Mutating a minibinder against an Arachis protein

The target is a beta-1,3-N-acetylglucosaminyltransferase family protein from Arachis. Its binding site consists mainly of beta strands, with nearby loops and a helix. The structures and binding changes described here all come from computation, and none has been measured.

Target sequence: MAAMNNKTIIILLFLALVSHCYSQCQLSDLRIEQKPTGVKVQGKQEWQVSITANCPCTFSNVILNCSGFQTVEPVDPSILRVQGQNGLLANGNAVSRSNPVTFRYARDTSFSFKLVNAQITCS

Starting binder, 65 residues: QRYFILEAPDGFSHFFDSPRIEISENDGGLFLWDPRDKTGFFANISDPERREELKRRAEEFVASQ

Modelled complex:
């Protein structure tokens, strides 16, 4: 049986490493990013939140920590439904690379949303 | 088929039905992954005693299969 040459071995190891990275979606690949819009609402800075998937998987039934979240600009409940200490994102609908979610709120400082729950599905 | 019920403190839940699920702790929560179906479930459980209890129950489910 012939031994594989070094170039073939290196290529196979590289392909295996690249394939492993692309076939896995980490929780950090659900990106929650914010920026100020430059607009004031009732004297408070307006913030835009963008929630995107930076991987080929989908995140559904996404729940964010909303403990202490207050805003003078109400968020549409179909986009973020706050109940108690948590908020349901987009009625549980999927967030994917091609289907991000955005919303806006207004308060003096940005609020730190954190992932509480998610279902992850990869093809 | 049937899933083991993992109920997060905020009422979010999911059933897992196979001993092949992989259980790990991540970012103050539990991540359960089914490599066959390529599906997973993450629940943040900030209370470490509750998190360990849920982890133990999931491991017992896997072992009982």
């Amino acid at each position: 049986m012939a031994a594989m040459n070094n170039k073939t071995i290196i290529i196979l190891l590289f392909l295996a490493l690249v394939s492993h990275c692309y076939s896995q979606c980490q929780l950090s690949d659900l990106r929650i990013e914010q920026k100020p819009t430059g607009v004031k609402v009732q004297g408070k800075q307006e913030w835009q939140v963008s929630i995107t998937a930076n991987c080929p998987c989908t995140f559904s039934n996404v729940i964010l920590n909303c403990s202490g979240f207050q805003t003078v600009e109400p968020v549409d409940p179909s986009i973020l439904r706050v109940q108690g200490q948590n908020g349901l994102l987009a009625n549980g609908n999927a967030v994917s690379r091609s289907n991000p979610v955005t919303f806006r709120y207004a308060r003096d400082t940005s609020f730190s949303f954190k992932l509480v729950n998610a279902q992850i599905t990869c093809s | 088929q049937r899933y083991f019920i993992l109920e997060a403190p905020d009422g979010f839940s999911h059933f897992f039905d196979s001993p092949r699920i992989e259980i790990s702790e991540n970012d103050g929560g539990l991540f359960l992954w089914d490599p066959r179906d390529k599906t997973g479930f993450f629940a943040n459980i900030s209370d470490p005693e509750r998190r360990e209890e849920l982890k133990r129950r999931a491991e017992e489910f896997v072992a009982s299969q």

The binder's fifth strand pairs with a target strand: binder K38, G40, F42 and N44 form backbone hydrogen bonds with target C122, I120, A118 and V116, respectively. From other strands, binder F12 rests on target I63, F31 on target I120 and W33 on target C122. Each round mutates the best binder so far, called the incumbent, and is judged against it.

If F41M were adopted, would it be worth keeping? Yes, predicted binding improves, and it is carried forward. On the pairing strand, binder F41 lies against target A118, whereas methionine meets target Q119. Binder A8, D10 and F12 also gain contacts with target N117, I63 and L88, respectively. The slimmer, flexible side chain may let the neighbouring surfaces settle closer.

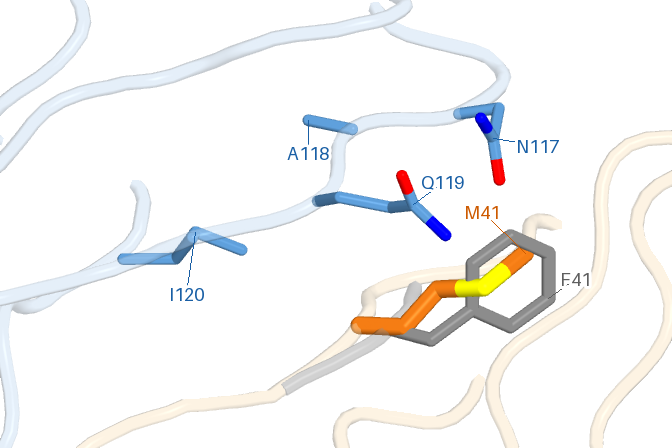
F41M, with the old side chain gray, the new one orange and target N117, A118, Q119 and I120 blue. In every panel, a dashed line is a polar contact in that particular model; the text follows the consensus of the predictions, so the two can differ.

Does F12T/K38S give better affinity than the incumbent has? No, predicted affinity is far poorer, and no reliable bound arrangement emerges. In the incumbent, F12 on the second strand covers target N61, I63 and L88, while binder K38 lies against target C122 and hydrogen bonds to the backbone of S123. Small polar replacements probably sacrifice packing, though their effects cannot be separated here.

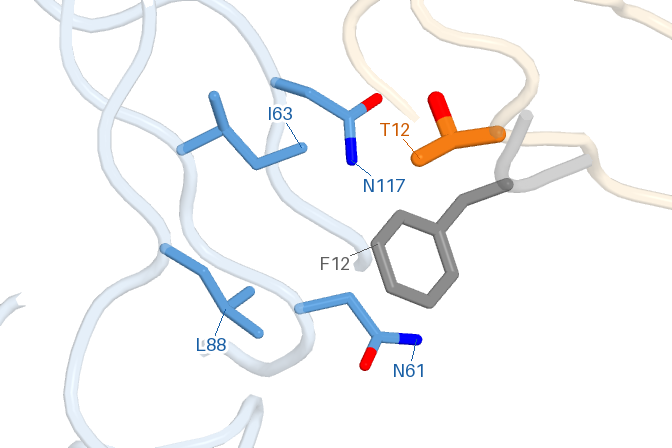
F12T overlaid on the incumbent's pose, near target N61, I63, L88 and N117.

Does G40N make the binder hold the target better? No, it is predicted to bind far worse and cannot be placed with confidence. Binder G40 sits within the pairing strand, bonded to the backbone of target I120. Glycine has no side chain, and there may be no room for asparagine's.

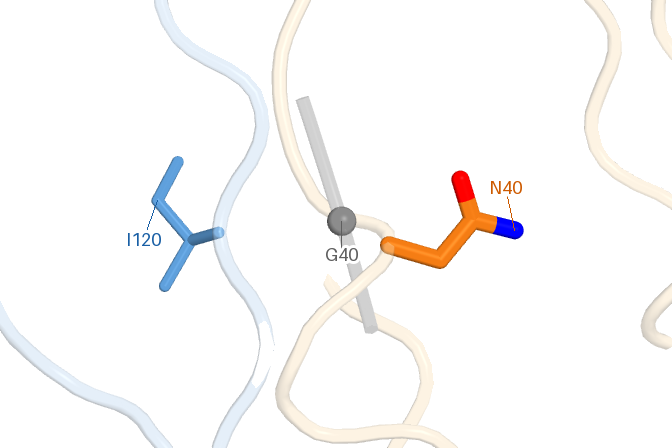
G40N overlaid on the incumbent's pose, beside target I120.

Following K38I, how does the binder compare with the incumbent? Its modelled binding is far worse, with no dependable complex. Binder K38 holds one end of the pairing at target C122 and S123. Isoleucine generally suits strands, so the loss may reflect a need for lysine's reach or polar tip.

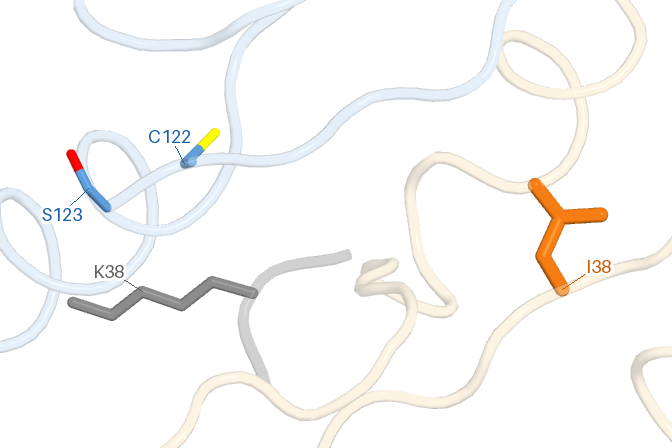
K38I overlaid on the incumbent's pose, beside target C122 and S123.

Would the binder bind better or worse after W33L? Far worse, by prediction, and its position becomes uncertain. From the binder's fourth strand, W33 spreads across target Q24, I120 and C122. Leucine is also hydrophobic, but probably too small to replace that broad ring system.

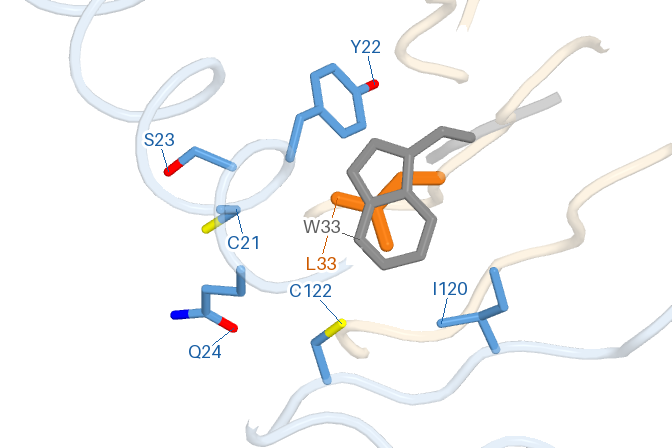
W33L with target Y22, Q24, I120 and C122.

Would F12Q be worth keeping for binding purposes? No, predicted binding declines. Glutamine retains the contact with target N61 but gives up I63 and L88, suggesting that a polar amide suits those hydrophobic residues poorly. Binder S13 and M41 also lose their contacts with target Q119, although binder F42 gains a backbone hydrogen bond to target N117.

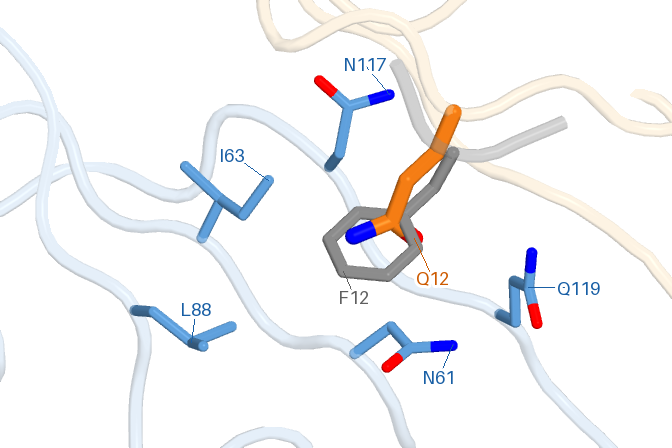
F12Q with target N61, I63, L88, N117 and Q119.

Does A8L/F12I raise affinity above the incumbent's? No, computed affinity is poorer. On the binder's first strand, L8 touches target N117 just as alanine does. Binder I12 keeps target I63 but loses N61 and L88, and binder D10 no longer rests on I63. Hydrophobicity without the ring's breadth seems insufficient at position 12, though A8L may share the blame.

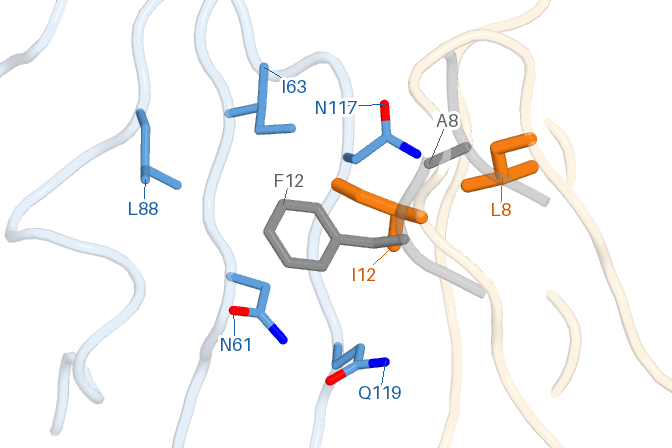
A8L/F12I with target N61, I63, L88, N117 and Q119.

Does M41K/F42Y make the binder bind better? No, predicted binding falls sharply, leaving no trustworthy complex. In the incumbent, M41 meets target Q119, and F42 fits against target L27, L115 and V116. The pair adds a charge and a hydroxyl to the pairing strand, and this round alone cannot say which matters.

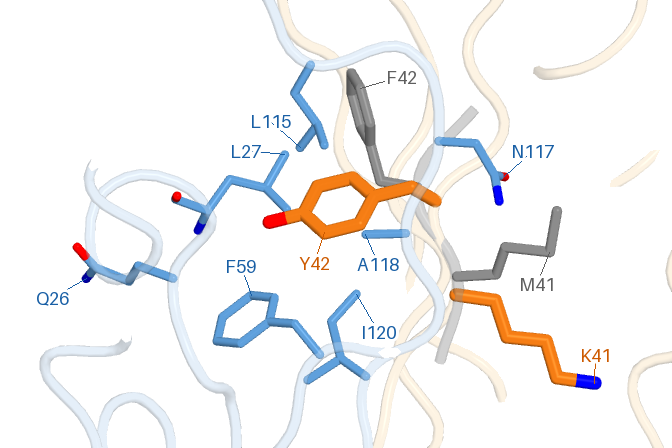
M41K/F42Y overlaid on the incumbent's pose, near target L27, L115, N117, A118 and I120.

Following W33S, how does binding compare with the incumbent's? It is computed to be far worse, with no settled placement. Serine offers almost none of the surface that binder W33 lays over target Q24, I120 and C122. Together with W33L, this suggests that the position needs a large, flat side chain.

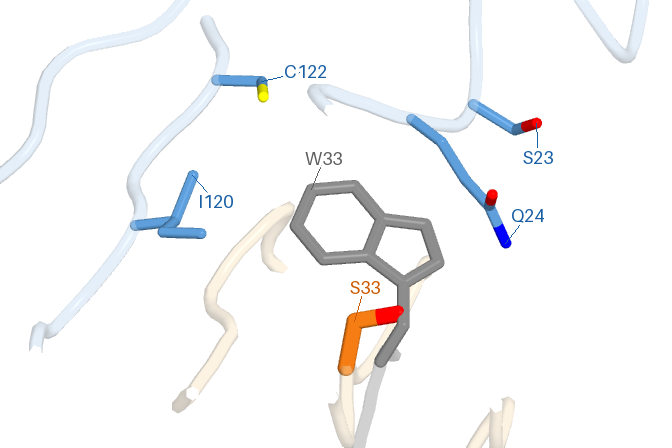
W33S with target S23, Q24, I120 and C122.

Would binding be better or worse after F42T? Far worse, according to the prediction, which yields no convincing complex. Threonine could in principle keep the backbone pairing with target A118, but it is too short to replace the ring against target L27, L115 and V116. The pairing apparently needs support from side-chain packing.

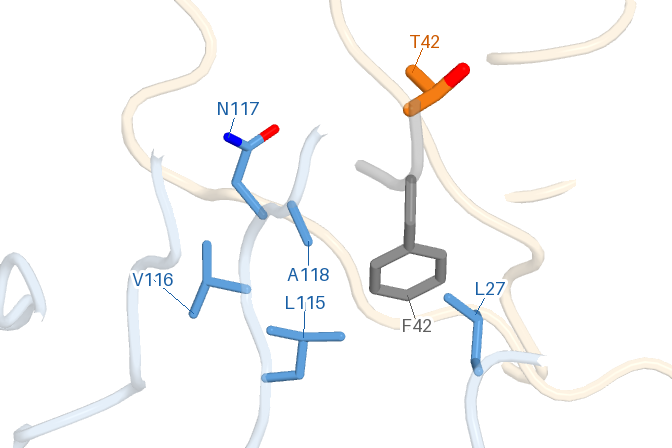
F42T overlaid on the incumbent's pose, near target L27, L115, V116 and A118.

If D10F were adopted, would it be worth keeping? Yes, predicted binding improves greatly, and this becomes the incumbent. In a binder loop, D10 touches target I63 and N86 and hydrogen bonds to the latter. Phenylalanine gives up that bond but covers target I63, Q83, N86, G87 and L88, while binder P9 gains contact with I63 and N86. Burying this partly hydrophobic patch probably repays the lost bond with plenty to spare.

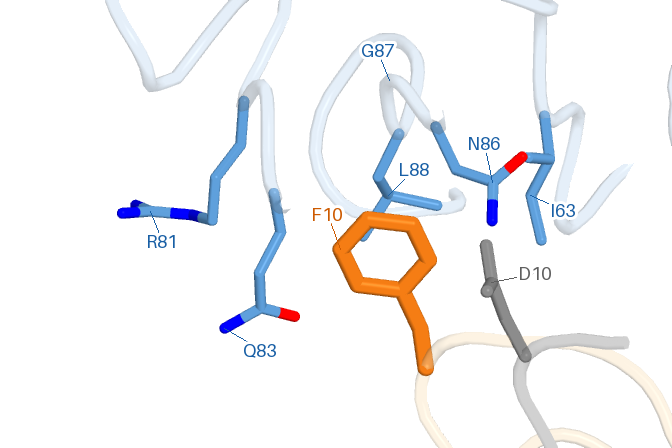
D10F with target I63, R81, Q83, N86, G87 and L88.

Does F42Y/N44L give better affinity than the incumbent has? Yes, modelled affinity is better, and both mutations are kept. Binder Y42 still meets target L27, L115 and V116 and pairs with A118, while binder L44 keeps the packing and backbone bond at V116. Unchanged partners leave the gain unexplained, although leucine may suit the valine better than asparagine does. Tyrosine is tolerated here, which casts suspicion on M41K in the earlier pair.

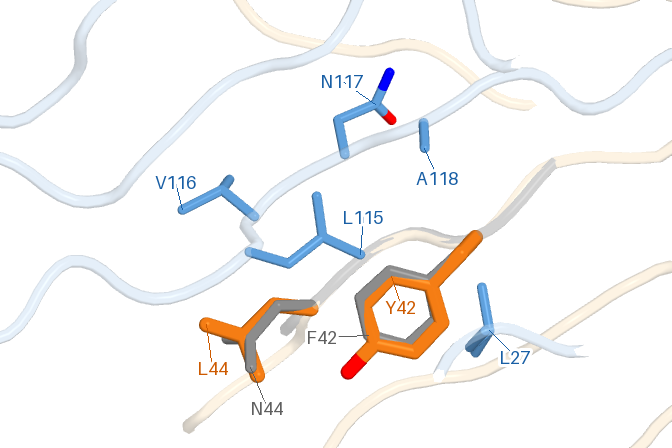
F42Y/N44L with target L27, L115, V116, N117 and A118.

Does Y42W make the binder hold the target better? No, it is predicted to bind far worse, with no clear bound position. The space that binder Y42 occupies beside target L27, L115 and V116 may be too tight for tryptophan. Since threonine also fares badly, a single six-membered ring looks like the best fit.

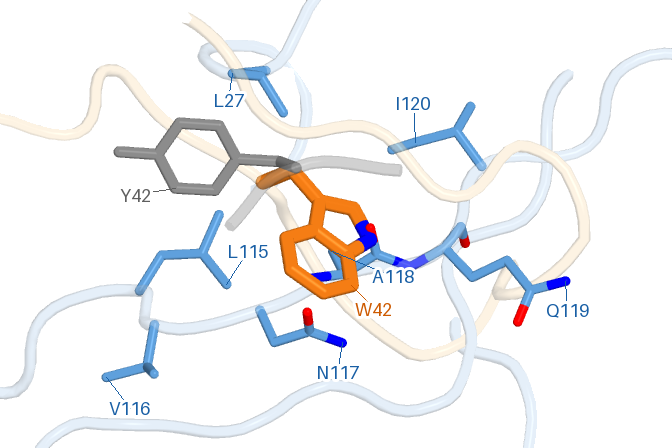
Y42W overlaid on the incumbent's pose, near target L27, L115, V116 and A118.

Following P9D/Y42F, how does the binder compare with the incumbent? It is expected to bind worse. Binder P9, on the first strand, rests on target I63 and N86, whereas aspartate finds no lasting contact. Binder F10 also loses target Q83 and G87, and binder A8 loses target N117. Binder F42 keeps tyrosine's contacts and adds a backbone hydrogen bond to N117. This suggests that proline positions the adjacent loop, but neither mutation is tested alone.

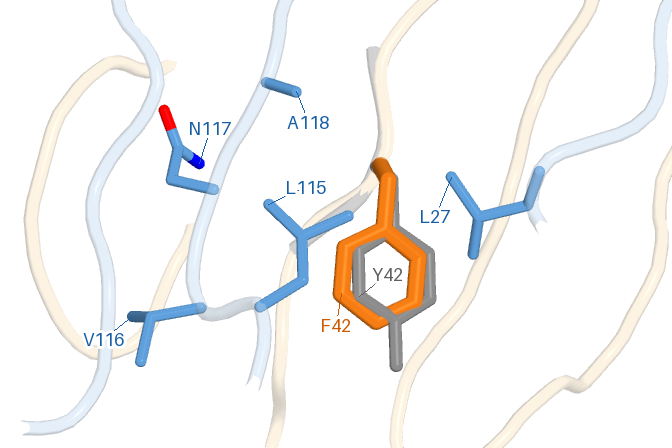
Y42F with target L27, L115, V116, N117 and A118.

Would the binder bind better or worse after F15R? Better, by prediction, so it joins the incumbent. Neither residue at this second-strand position makes steady contact with the target, and binder H14 loses its contact with target Q119. The contacts do not explain the improvement.

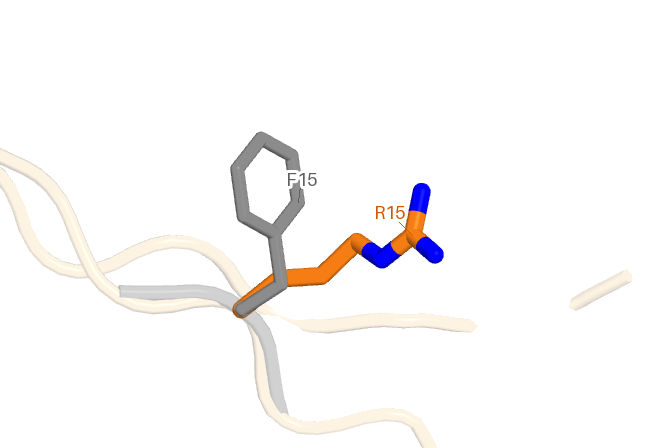
F15R, with no target residue close enough to be drawn.

Would T39W/M41E be worth adopting? No, predicted binding declines steeply, and the binder cannot be reliably placed. On the pairing strand, T39 rests against target T121, while M41 now only grazes target N117 through I120. Tryptophan may crowd the strands, or glutamate may bring a charge where water has little access.

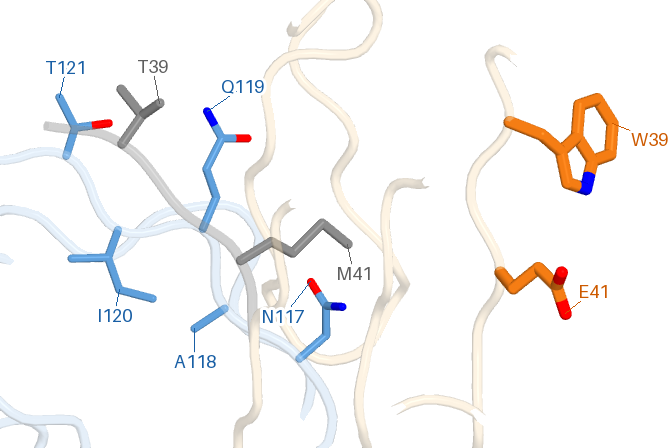
T39W/M41E overlaid on the incumbent's pose, near target N117, A118, Q119, I120 and T121.

Does D27S give better affinity than the incumbent has? No, computed affinity is far poorer, with no well-defined complex. Binder D27 lies in a loop and only brushes target K114. Losing an attraction to that lysine or altering the loop could matter, but so light a contact does not explain so large a drop.

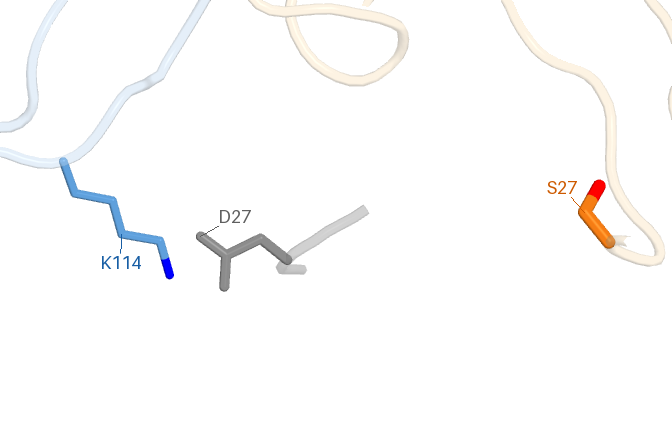
D27S overlaid on the incumbent's pose, near target K114.

The best design overall carries D10F/F15R/F41M/F42Y/N44L. It is predicted to bind far better than the start, and its interface is modelled with confidence.

Final sequence: QRYFILEAPFGFSHRFDSPRIEISENDGGLFLWDPRDKTGMYALISDPERREELKRRAEEFVASQ

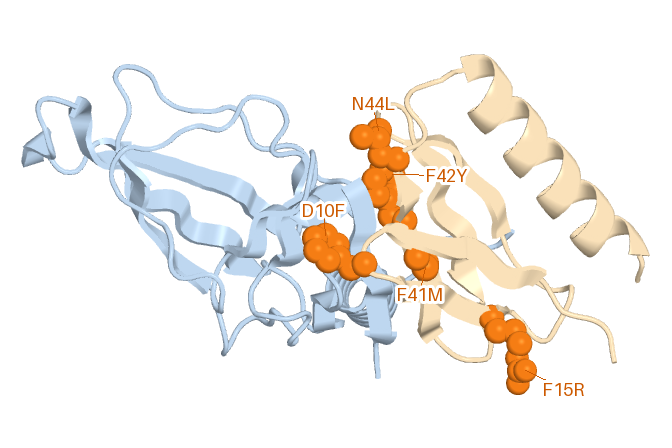
The whole final complex, with the target pale blue, the binder pale orange and side chains that differ from the start as orange spheres.

The predictions favor a binder that pairs its strand, through positions 38, 40, 42 and 44, with the backbone of target V116 through C122. Along that binder strand they favor lysine at 38, glycine at 40 and methionine over phenylalanine at 41. Position 42 wants tyrosine or phenylalanine against target L27, L115 and V116, and tyrosine combined with leucine at 44 does best.

Around the strand, the predictions favor broad aromatic side chains: binder W33 over target I120 and C122, and binder F10 and F12 over the patch around target I63 and L88, probably helped by binder P9. They also favor binder R15 and D27, for reasons the contacts leave unclear.

They disfavor smaller or polar replacements for the rings at binder positions 12 and 33, threonine or tryptophan at 42, asparagine at 40 and isoleucine at 38. Charge at 41 and bulk at 39 also look best avoided, though that evidence comes only from paired mutations.